User: The target is an ArsR family transcriptional regulator from Archaea, and the binder is a 92-residue minibinder.
Target sequence: MKEWIWYQYPWTRLEDTTQFIQKMLSDEGKKKKEWSIEEIIEKFKEWYGIDVGKNYYEMAMDLLEKEGFIVKEVHNGKTMYRIKG
Starting binder sequence: SAAQARNDRILRRFLDVFHEKAEQWAAEVERLRREGTRAERRRLHRRIVSIARLAREVLERASRNGGVSPEVAREMRRIINRFERLARRVLQ

Predicted starting complex, target first:
């Protein structure tokens, strides 16, 4: 499985990952509004053919929440992400 | 082939993001050239170089692993060249 870690500074990797996830969810989120982190990781790999490491996905989702793109919710002890809009 | 078709789809998803970044960065490059600090210009330069490197890497890996259609390869090379021009311009 390919990762970006070899090709980018950590802050650039996070900013790029965030933008790639946002683009993916803007499209996939038309049909599916709630996502677990596992579902996000699986779809990201399907879309882009690479993996950026679990902590980068989580940090990127935190940034998307801060920007107002998603809402983080906890359902039965499991973190879920709901796409706003 | 099926492998080439998959690679083309993946690269077109990258291209969608790369085109958006290029448009945003074209505007930001011109702004920073007029009124940006040296530190701001160097930061954007690093961002653009980093994404150009990513674009080259994903194109090369797709080419090795099932191939890429000529059309998609040309689009990838064009956006890579655009990023490289923007990277040079932001420092000039």
């Amino acid at each position: 499985m390919k990762e970006w870690i070899w090709y980018q500074y950590p802050w650039t990797r996070l900013e790029d990952t965030t933008q790639f996830i946002q683009k993916m969810l803007s499209d996939e989120g038309k049909k599916k509004k709630e996502w677990s982190i596992e579902e996000i990781i699986e779809k990201f790999k399907e879309w882009y053919g690479i993996d950026v490491g679990k902590n980068y996905y989580e940090m990127a989702m935190d940034l998307l929440e801060k920007e107002g793109f998603i809402v983080k919710e906890v359902h039965n002890g499991k973190t879920m992400y709901r796409i706003k809009g | 082939s099926a492998a080439q078709a998959r690679n083309d789809r993946i690269l077109r998803r990258f291209l969608d993001v790369f085109h958006e970044k290029a448009e945003q960065w074209a505007a930001e490059v011109e702004r920073l050239r007029r009124e940006g600090t040296r530190a701001e210009r160097r930061r954007l330069h690093r961002r653009i170089v980093s994404i150009a490197r990513l674009a080259r890497e994903v194109l090369e890996r797709a080419s090795r692993n099932g191939g890429v259609s000529p059309e998609v390869a040309r689009e990838m090379r064009r956006i890579i060249n655009r990023f490289e021009r923007l990277a040079r311009r932001v420092l000039q």

Model: Every structure, contact and binding outcome discussed here is a computed prediction, not a laboratory measurement.

User: Start with R13V, on the binder's helix 1. Give a verdict: tighter, looser or the same binding?

Model: Looser, and by a large margin in the prediction. In the parent sequence, R13 lies against W47 and Y48, two aromatic residues on a helix of the target. With V13, the model no longer settles on a trustworthy arrangement of the two proteins, so there are no new contacts to read. A likely factor is that valine is short and purely hydrophobic, so it offers neither arginine's reach nor its polar end. R13 stays.

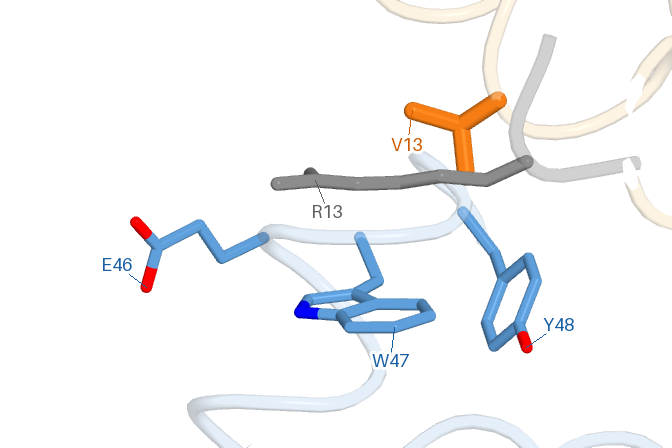
R13V, with the old arginine in gray, the new valine in orange and the target's E46, W47 and Y48 in blue. These views use one predicted model apiece and draw its polar contacts as dashes; the text follows the consensus of the predictions, so the two can differ.

User: Next is W25Y, further along helix 1. If it were made, would you call the result a stronger or weaker binder?

Model: Stronger, according to the prediction. W25 has no steady contact with the target in the parent sequence. Y25 forms a hydrogen bond to the target's E15, and nearby Q24 gains one to the target's Q19. Tyrosine keeps an aromatic ring but adds a hydroxyl, which probably suits an acidic neighbor like E15 better than tryptophan does. The two new bonds appear together, so the gain can't be assigned to either one alone. W25Y is carried forward into the parent sequence.

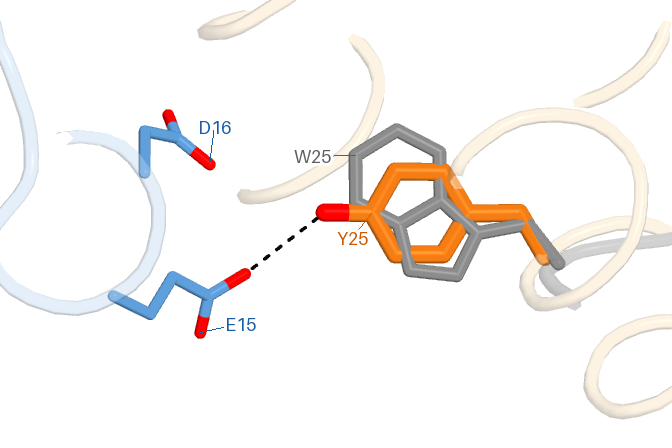
W25Y, with the target residues E15 and D16.

User: Back to position 13, this time with R13N. Is that variant worth synthesizing if my goal is tighter binding?

Model: Probably not; predicted binding looks unchanged. N13 still packs against the target's W47 and Y48, as R13 does, and its side chain adds a hydrogen bond to the backbone of W47. Against that, the pose shifts and Q24 loses its bond to the target's Q19. Asparagine is shorter than arginine and uncharged, yet it holds its place here while valine does not. That suggests polarity matters more at this position than positive charge. The parent sequence keeps R13.

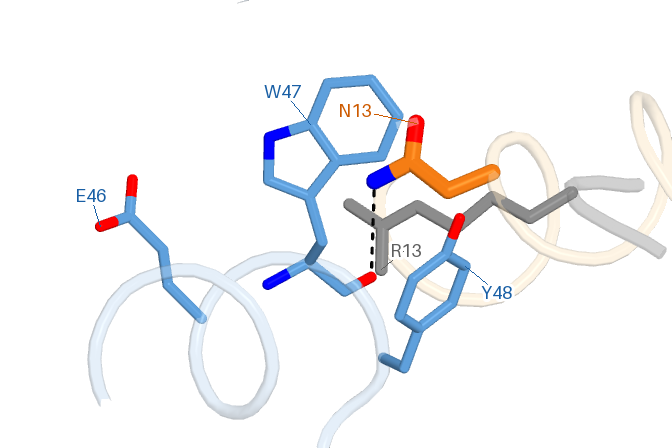
R13N, beside the target's E46, W47 and Y48.

User: Now helix 2. Suppose V58G were introduced into the binder. What would happen to its binding?

Model: It would weaken severely, by the model's estimate. V58 packs against W6, in a loop of the target. G58 makes only marginal contact with another loop residue, W4, and the pose moves. F14 picks up packing on W4 and S50 on T12, but I51 loses its contact with D16. The simplest inference is that glycine, with no side chain beyond a hydrogen, can't cover a large aromatic residue like W6. The contacts gained elsewhere evidently don't make up for it. V58 remains.

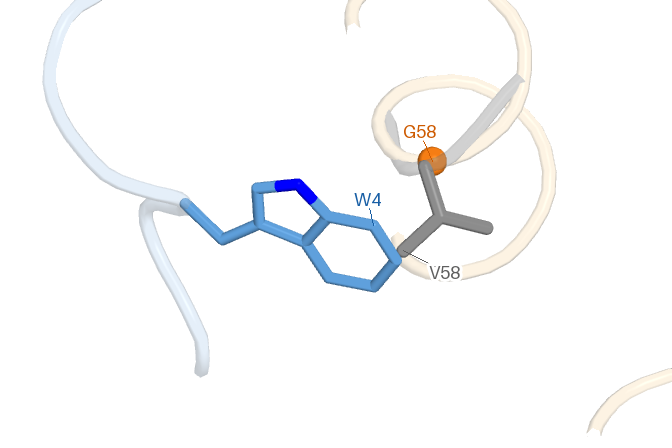
V58G, near the target's W4.

User: One position earlier on helix 2 is E57. Does E57N reduce the binder's affinity for the target?

Model: No, predicted affinity seems steady. In the parent sequence E57 rests against the target's Y9, and N57 has no lasting contact with the target at all. Asparagine is shorter and lacks glutamate's negative charge, so the lost contact is unsurprising. That the outcome holds level suggests the E57 contact contributes little in this version of the binder. With no gain to carry forward, E57 stays.

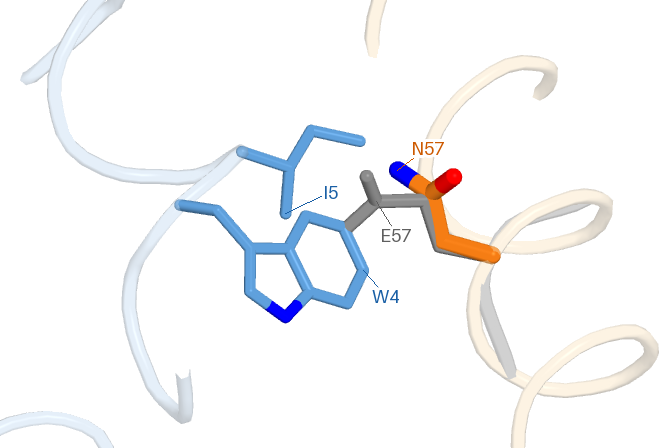
E57N, with W4 and I5 of the target.

User: Consider R46Q, nearer the start of helix 2. Is binding impaired by it?

Model: Not at all; it is predicted to be enhanced. R46 has no steady contact in the parent sequence. Q46 packs against the target's Y9 and W11 and forms a hydrogen bond to W11. The pose shifts as well: R43 and R47 now lie against W11, and S50 against Y7, while Q24 loses its bond to Q19. Glutamine is uncharged but still polar, which may let it settle among these aromatic residues while keeping a hydrogen bond. Because several neighbors move too, Q46's own contacts may be only part of the gain. R46Q joins W25Y in the parent sequence.

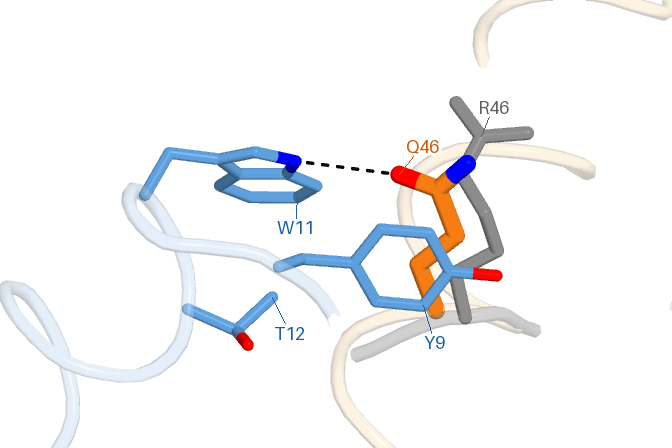
R46Q, with Y9, W11 and T12 of the target.

User: What's the verdict on I51F, also on helix 2: tighter, looser or the same?

Model: Looser, with a large predicted loss. The residue's own contacts look intact, since I51 and F51 both pack against the target's D16 and F20. The differences are elsewhere: the pose shifts, R43 loses its packing on W11, and Q46 loses its packing on both Y9 and W11. Phenylalanine is bulkier than isoleucine, so it may push the helix out of the position that those neighbors depend on. The parent sequence keeps I51.

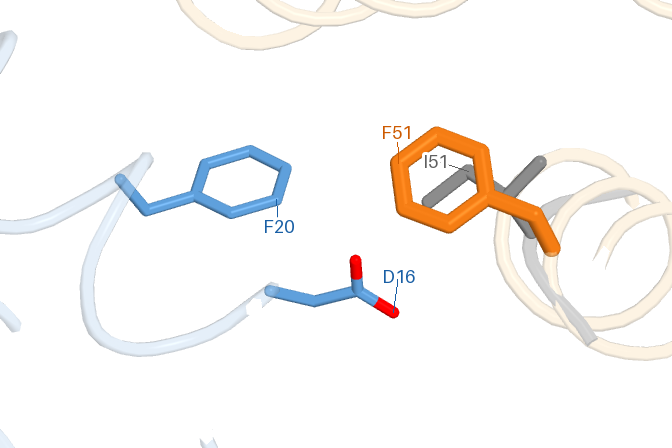
I51F, against the target's D16 and F20.

User: If R42T were made on helix 2, would the result be a stronger or weaker binder?

Model: Neither; the prediction puts it on a par with the parent sequence. R42 has no steady contact with the target, and neither does T42. The substitution removes a positive charge and much of the side chain's length, but at a position that isn't engaging the target, so a flat result is reasonable. R42 is retained.

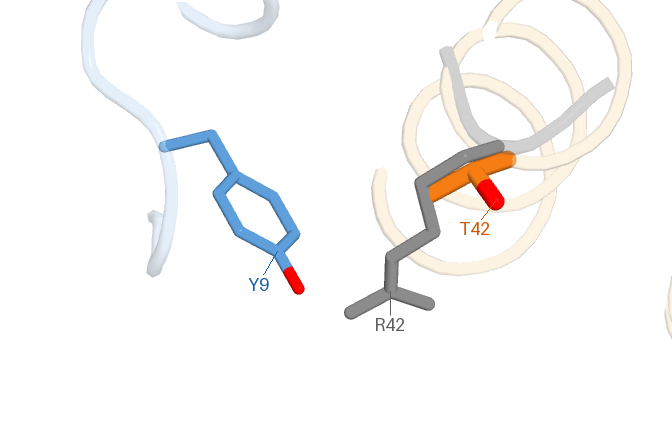
R42T, with Y9 the nearest target residue drawn.

User: Return to position 46 with Q46L. Is this variant worth synthesizing for tighter binding?

Model: No, it probably binds worse, as far as the model can tell. L46 still packs against the target's Y9 and W11, much as Q46 does, but the hydrogen bond to W11 is gone. Leucine is close to glutamine in size but has no polar group, so the missing bond is a plausible part of the loss. Other contacts go as well: S50 with Y7, I51 with F20, and R61's hydrogen bond to the backbone of K2. Q46 stays.

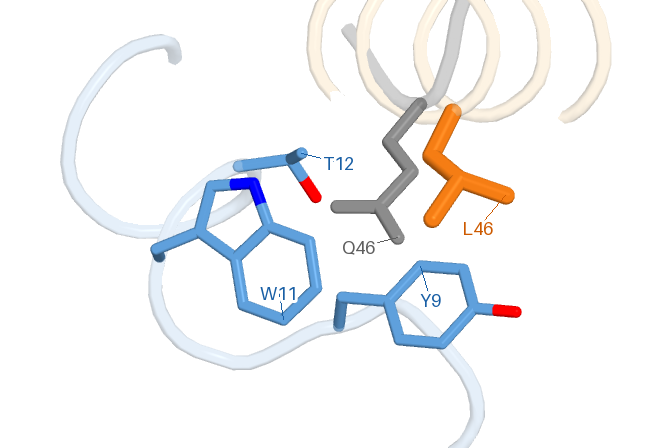
Q46L, with the target's Y9, W11 and T12.

User: Then suppose Q46E were introduced instead. What would happen to binding?

Model: Probably little change, on the prediction. That is surprising from the local view, because E46 loses every contact Q46 makes with Y9 and W11. R43 and R47 also come away from W11, and S50 from Y7. But the pose shifts, and helix 1 gains contacts: R6 packs on W4 and hydrogen-bonds to its backbone, while N7 bonds to W6. Those new contacts may offset the old ones, though the model doesn't establish that. Q46 remains in the parent sequence.

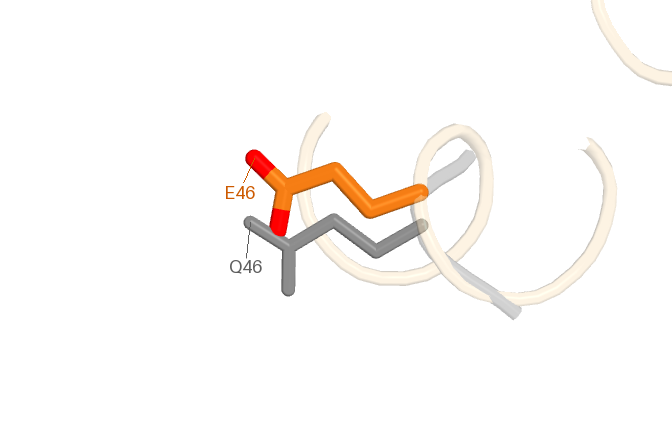
Q46E, where no target residue lies close enough to be drawn.

User: Further along helix 2 is L54. Does L54F reduce the binder's affinity for the target?

Model: Yes, predicted affinity seems to decrease. L54 packs against the target's I5 and F20. F54 keeps F20, gives up I5, and reaches Y7 and I50 instead, while R61 gains packing on W4. So F54 itself isn't short of contacts. The cost shows up around W11, where R43 and Q46 both lose their packing, and Q46 also leaves Y9. The larger aromatic ring may fit only by disturbing that neighboring region. L54 is kept.

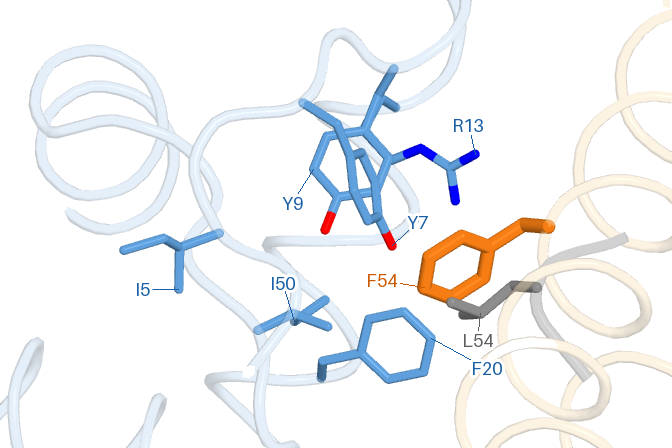
L54F, with the target's I5, Y7, F20 and I50 among the residues drawn.

User: What about E57D? Is binding impaired by it?

Model: Yes, the prediction has it impaired. In the current parent sequence E57 packs on the target's I5. D57 turns to Y9 instead, packing on it and forming a hydrogen bond. The pose shifts, adding contacts from R6 to W4, L11 to W6 and Q24 to Q19, but R43 loses W11 and Q46 loses its packing on Y9 and W11. Aspartate keeps the negative charge on a shorter side chain, so charge alone doesn't secure the result. The contacts offer no clear explanation, given how many are gained. E57 stays.

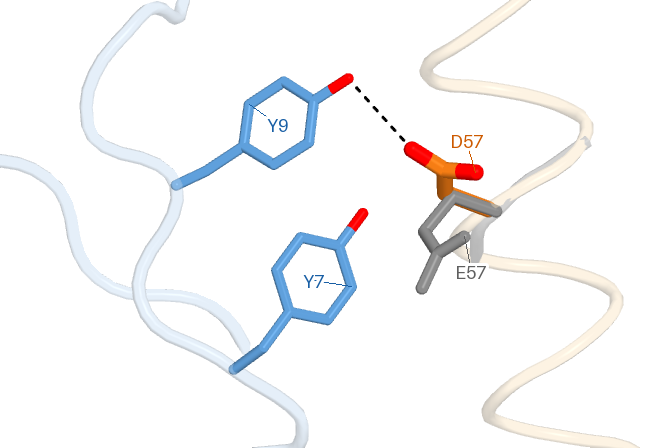
E57D, beside the target's Y7 and Y9.

User: Give a verdict on L54I: tighter, looser or the same binding?

Model: Looser, by prediction. I54 loses L54's packing on I5 and F20 and just grazes the target's D16. With the pose shifted, R43 and Q46 also lose their packing on W11, and S50 its contact with Y7. Isoleucine is as hydrophobic as leucine and about the same size, so the difference probably lies in shape, with its branch closer to the backbone. The parent sequence holds on to L54.

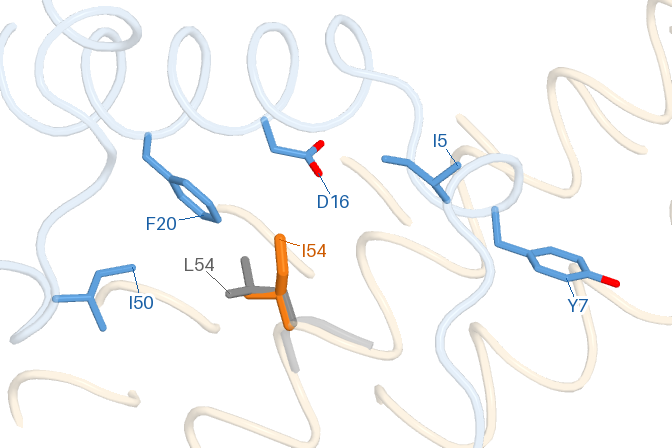
L54I, with the target's I5, D16 and F20 among the residues drawn.

User: On helix 1, if F14Y were made, would you call the result a stronger or weaker binder?

Model: Neither; it is predicted to be comparable to the parent sequence. F14 packs against the target's F20, Y48 and I50. Y14 keeps F20 and Y48, loses I50, and uses its side chain to hydrogen-bond to the backbone of Y48. I10 also gains packing on W47. Tyrosine preserves the aromatic ring, which probably explains why most of the packing survives; the added polar contact brings no predicted advantage. F14 is kept.

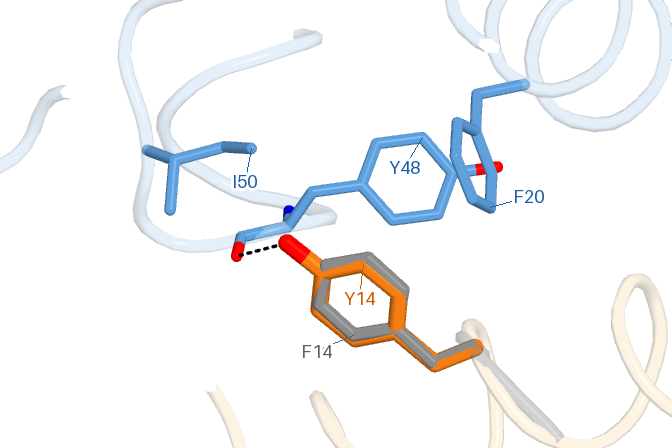
F14Y, against the target's F20, Y48 and I50.

User: Near the end of helix 2, is the R61Y variant worth synthesizing if I want tighter binding?

Model: No, it probably binds worse, judging by the prediction. R61's side chain hydrogen-bonds to the backbone of K2 and W4 in the target's first loop. Y61 packs on M1 and W4 instead, without those bonds. Nearby, R53 loses W6, and both L54 and E57 lose I5. Arginine is long and rich in hydrogen-bonding groups, so tyrosine's ring is likely a poor replacement at this spot. R61 stays.

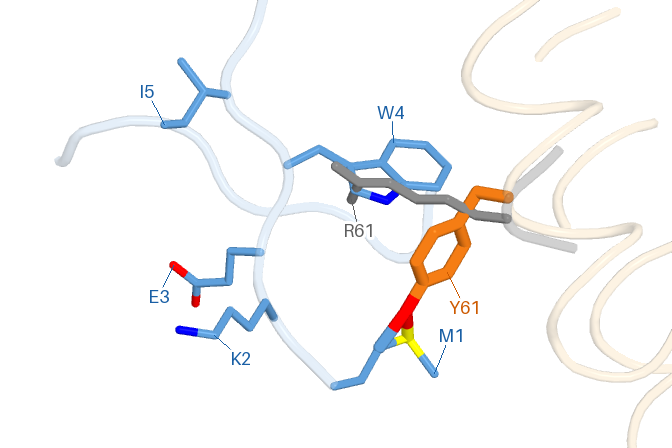
R61Y, with M1, K2 and W4 of the target among the residues drawn.

User: Suppose S50M were introduced in the middle of helix 2. What would happen to binding?

Model: It would probably weaken, in the model's view. S50 packs against the target's Y7 and T12 and hydrogen-bonds to T12. M50 has no such bond and packs on Y9 instead. The pose shifts, and R43, Q46 and R47 all lose their packing on W11. Methionine is much larger than serine and can't replace its hydroxyl, so it probably crowds a place that suits a small polar residue. S50 is retained.

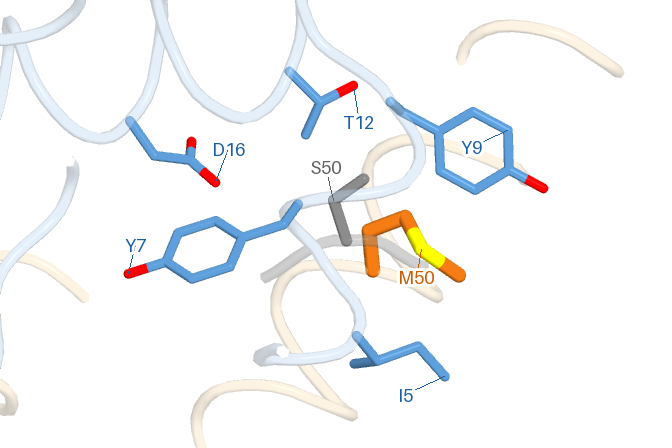
S50M, with the target's Y7, Y9 and T12 among the residues drawn.

User: Position 14 once more: does F14I reduce the binder's affinity for the target?

Model: Yes, predicted affinity seems to decrease. I14 still packs on the target's F20 and Y48 but loses I50. Some contacts appear, from I10 to W47, Q24 to Q19 and L54 to W6; others vanish, from D16 to K23, R43 to W11 and Q46 to Y9. F14Y also gives up I50 without a predicted penalty, so that contact alone can't account for the loss. The missing aromatic ring is a likelier reason. F14 stays.

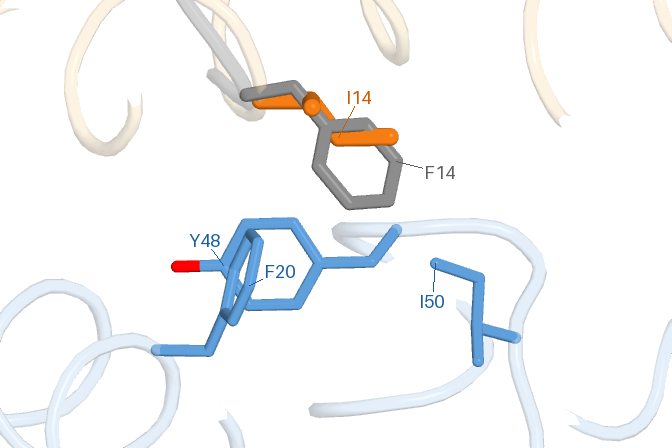
F14I, with F20, Y48 and I50 of the target.

User: Which design stands as the best, and what does its sequence look like?

Model: The parent sequence carrying W25Y and R46Q, which is predicted to bind far better than the starting design. The model is confident in its interface, although Y25 isn't among the steady contacts of this final pose, so how it helps remains uncertain.
Final binder sequence: SAAQARNDRILRRFLDVFHEKAEQYAAEVERLRREGTRAERRRLHQRIVSIARLAREVLERASRNGGVSPEVAREMRRIINRFERLARRVLQ

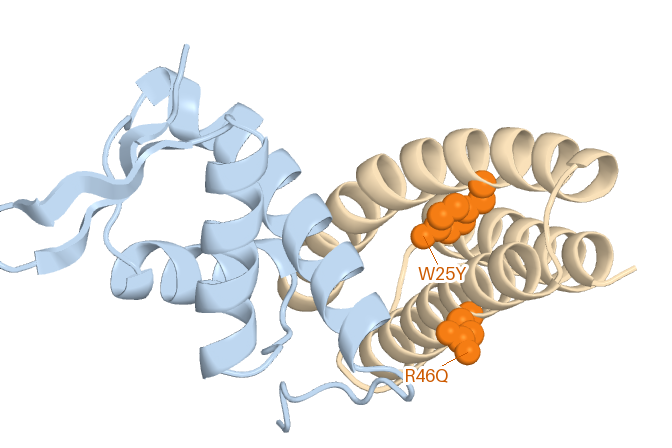
The whole final complex, with the target in pale blue, the binder in pale orange, and the side chains that differ from the start as orange spheres.

User: So what does this target want from a binder?

Model: The predictions favor two helices that cover its exposed aromatic residues with well-fitted hydrophobic side chains, framed by polar and charged ones.

On helix 1, position 14 favors an aromatic ring against F20 and Y48: phenylalanine and tyrosine come out level, isoleucine worse. Position 13 favors a polar side chain beside W47 and Y48, with arginine and asparagine level and valine much worse. Tyrosine is preferred to tryptophan at 25. D16 and E20 sit near the target's K23, and K21 near its D16, pairing opposite charges, though none of these was varied.

On helix 2, the fit is stricter. Position 54 favors leucine over both phenylalanine and isoleucine, 51 favors isoleucine over phenylalanine, and 50 favors small, polar serine over methionine. At 58, valine is far better than glycine. Glutamine at 46 does better than arginine or leucine beside Y9 and W11, though glutamate matches it in a shifted pose. Arginine at 61 is preferred to tyrosine for reaching the backbone of the first loop, and R47, unvaried, pairs with E15. Position 57 is less clear: asparagine is neutral before R46Q is added, and aspartate is worse after it. Position 42 appears free to change.

What to avoid, then, is extra bulk at 50, 51 and 54, an empty space at 58, and a purely hydrophobic side chain at 13 or 46. Many of the weaker variants also lose packing around W11, so that region is worth checking after any change on helix 2, even when the substituted residue keeps its own contacts.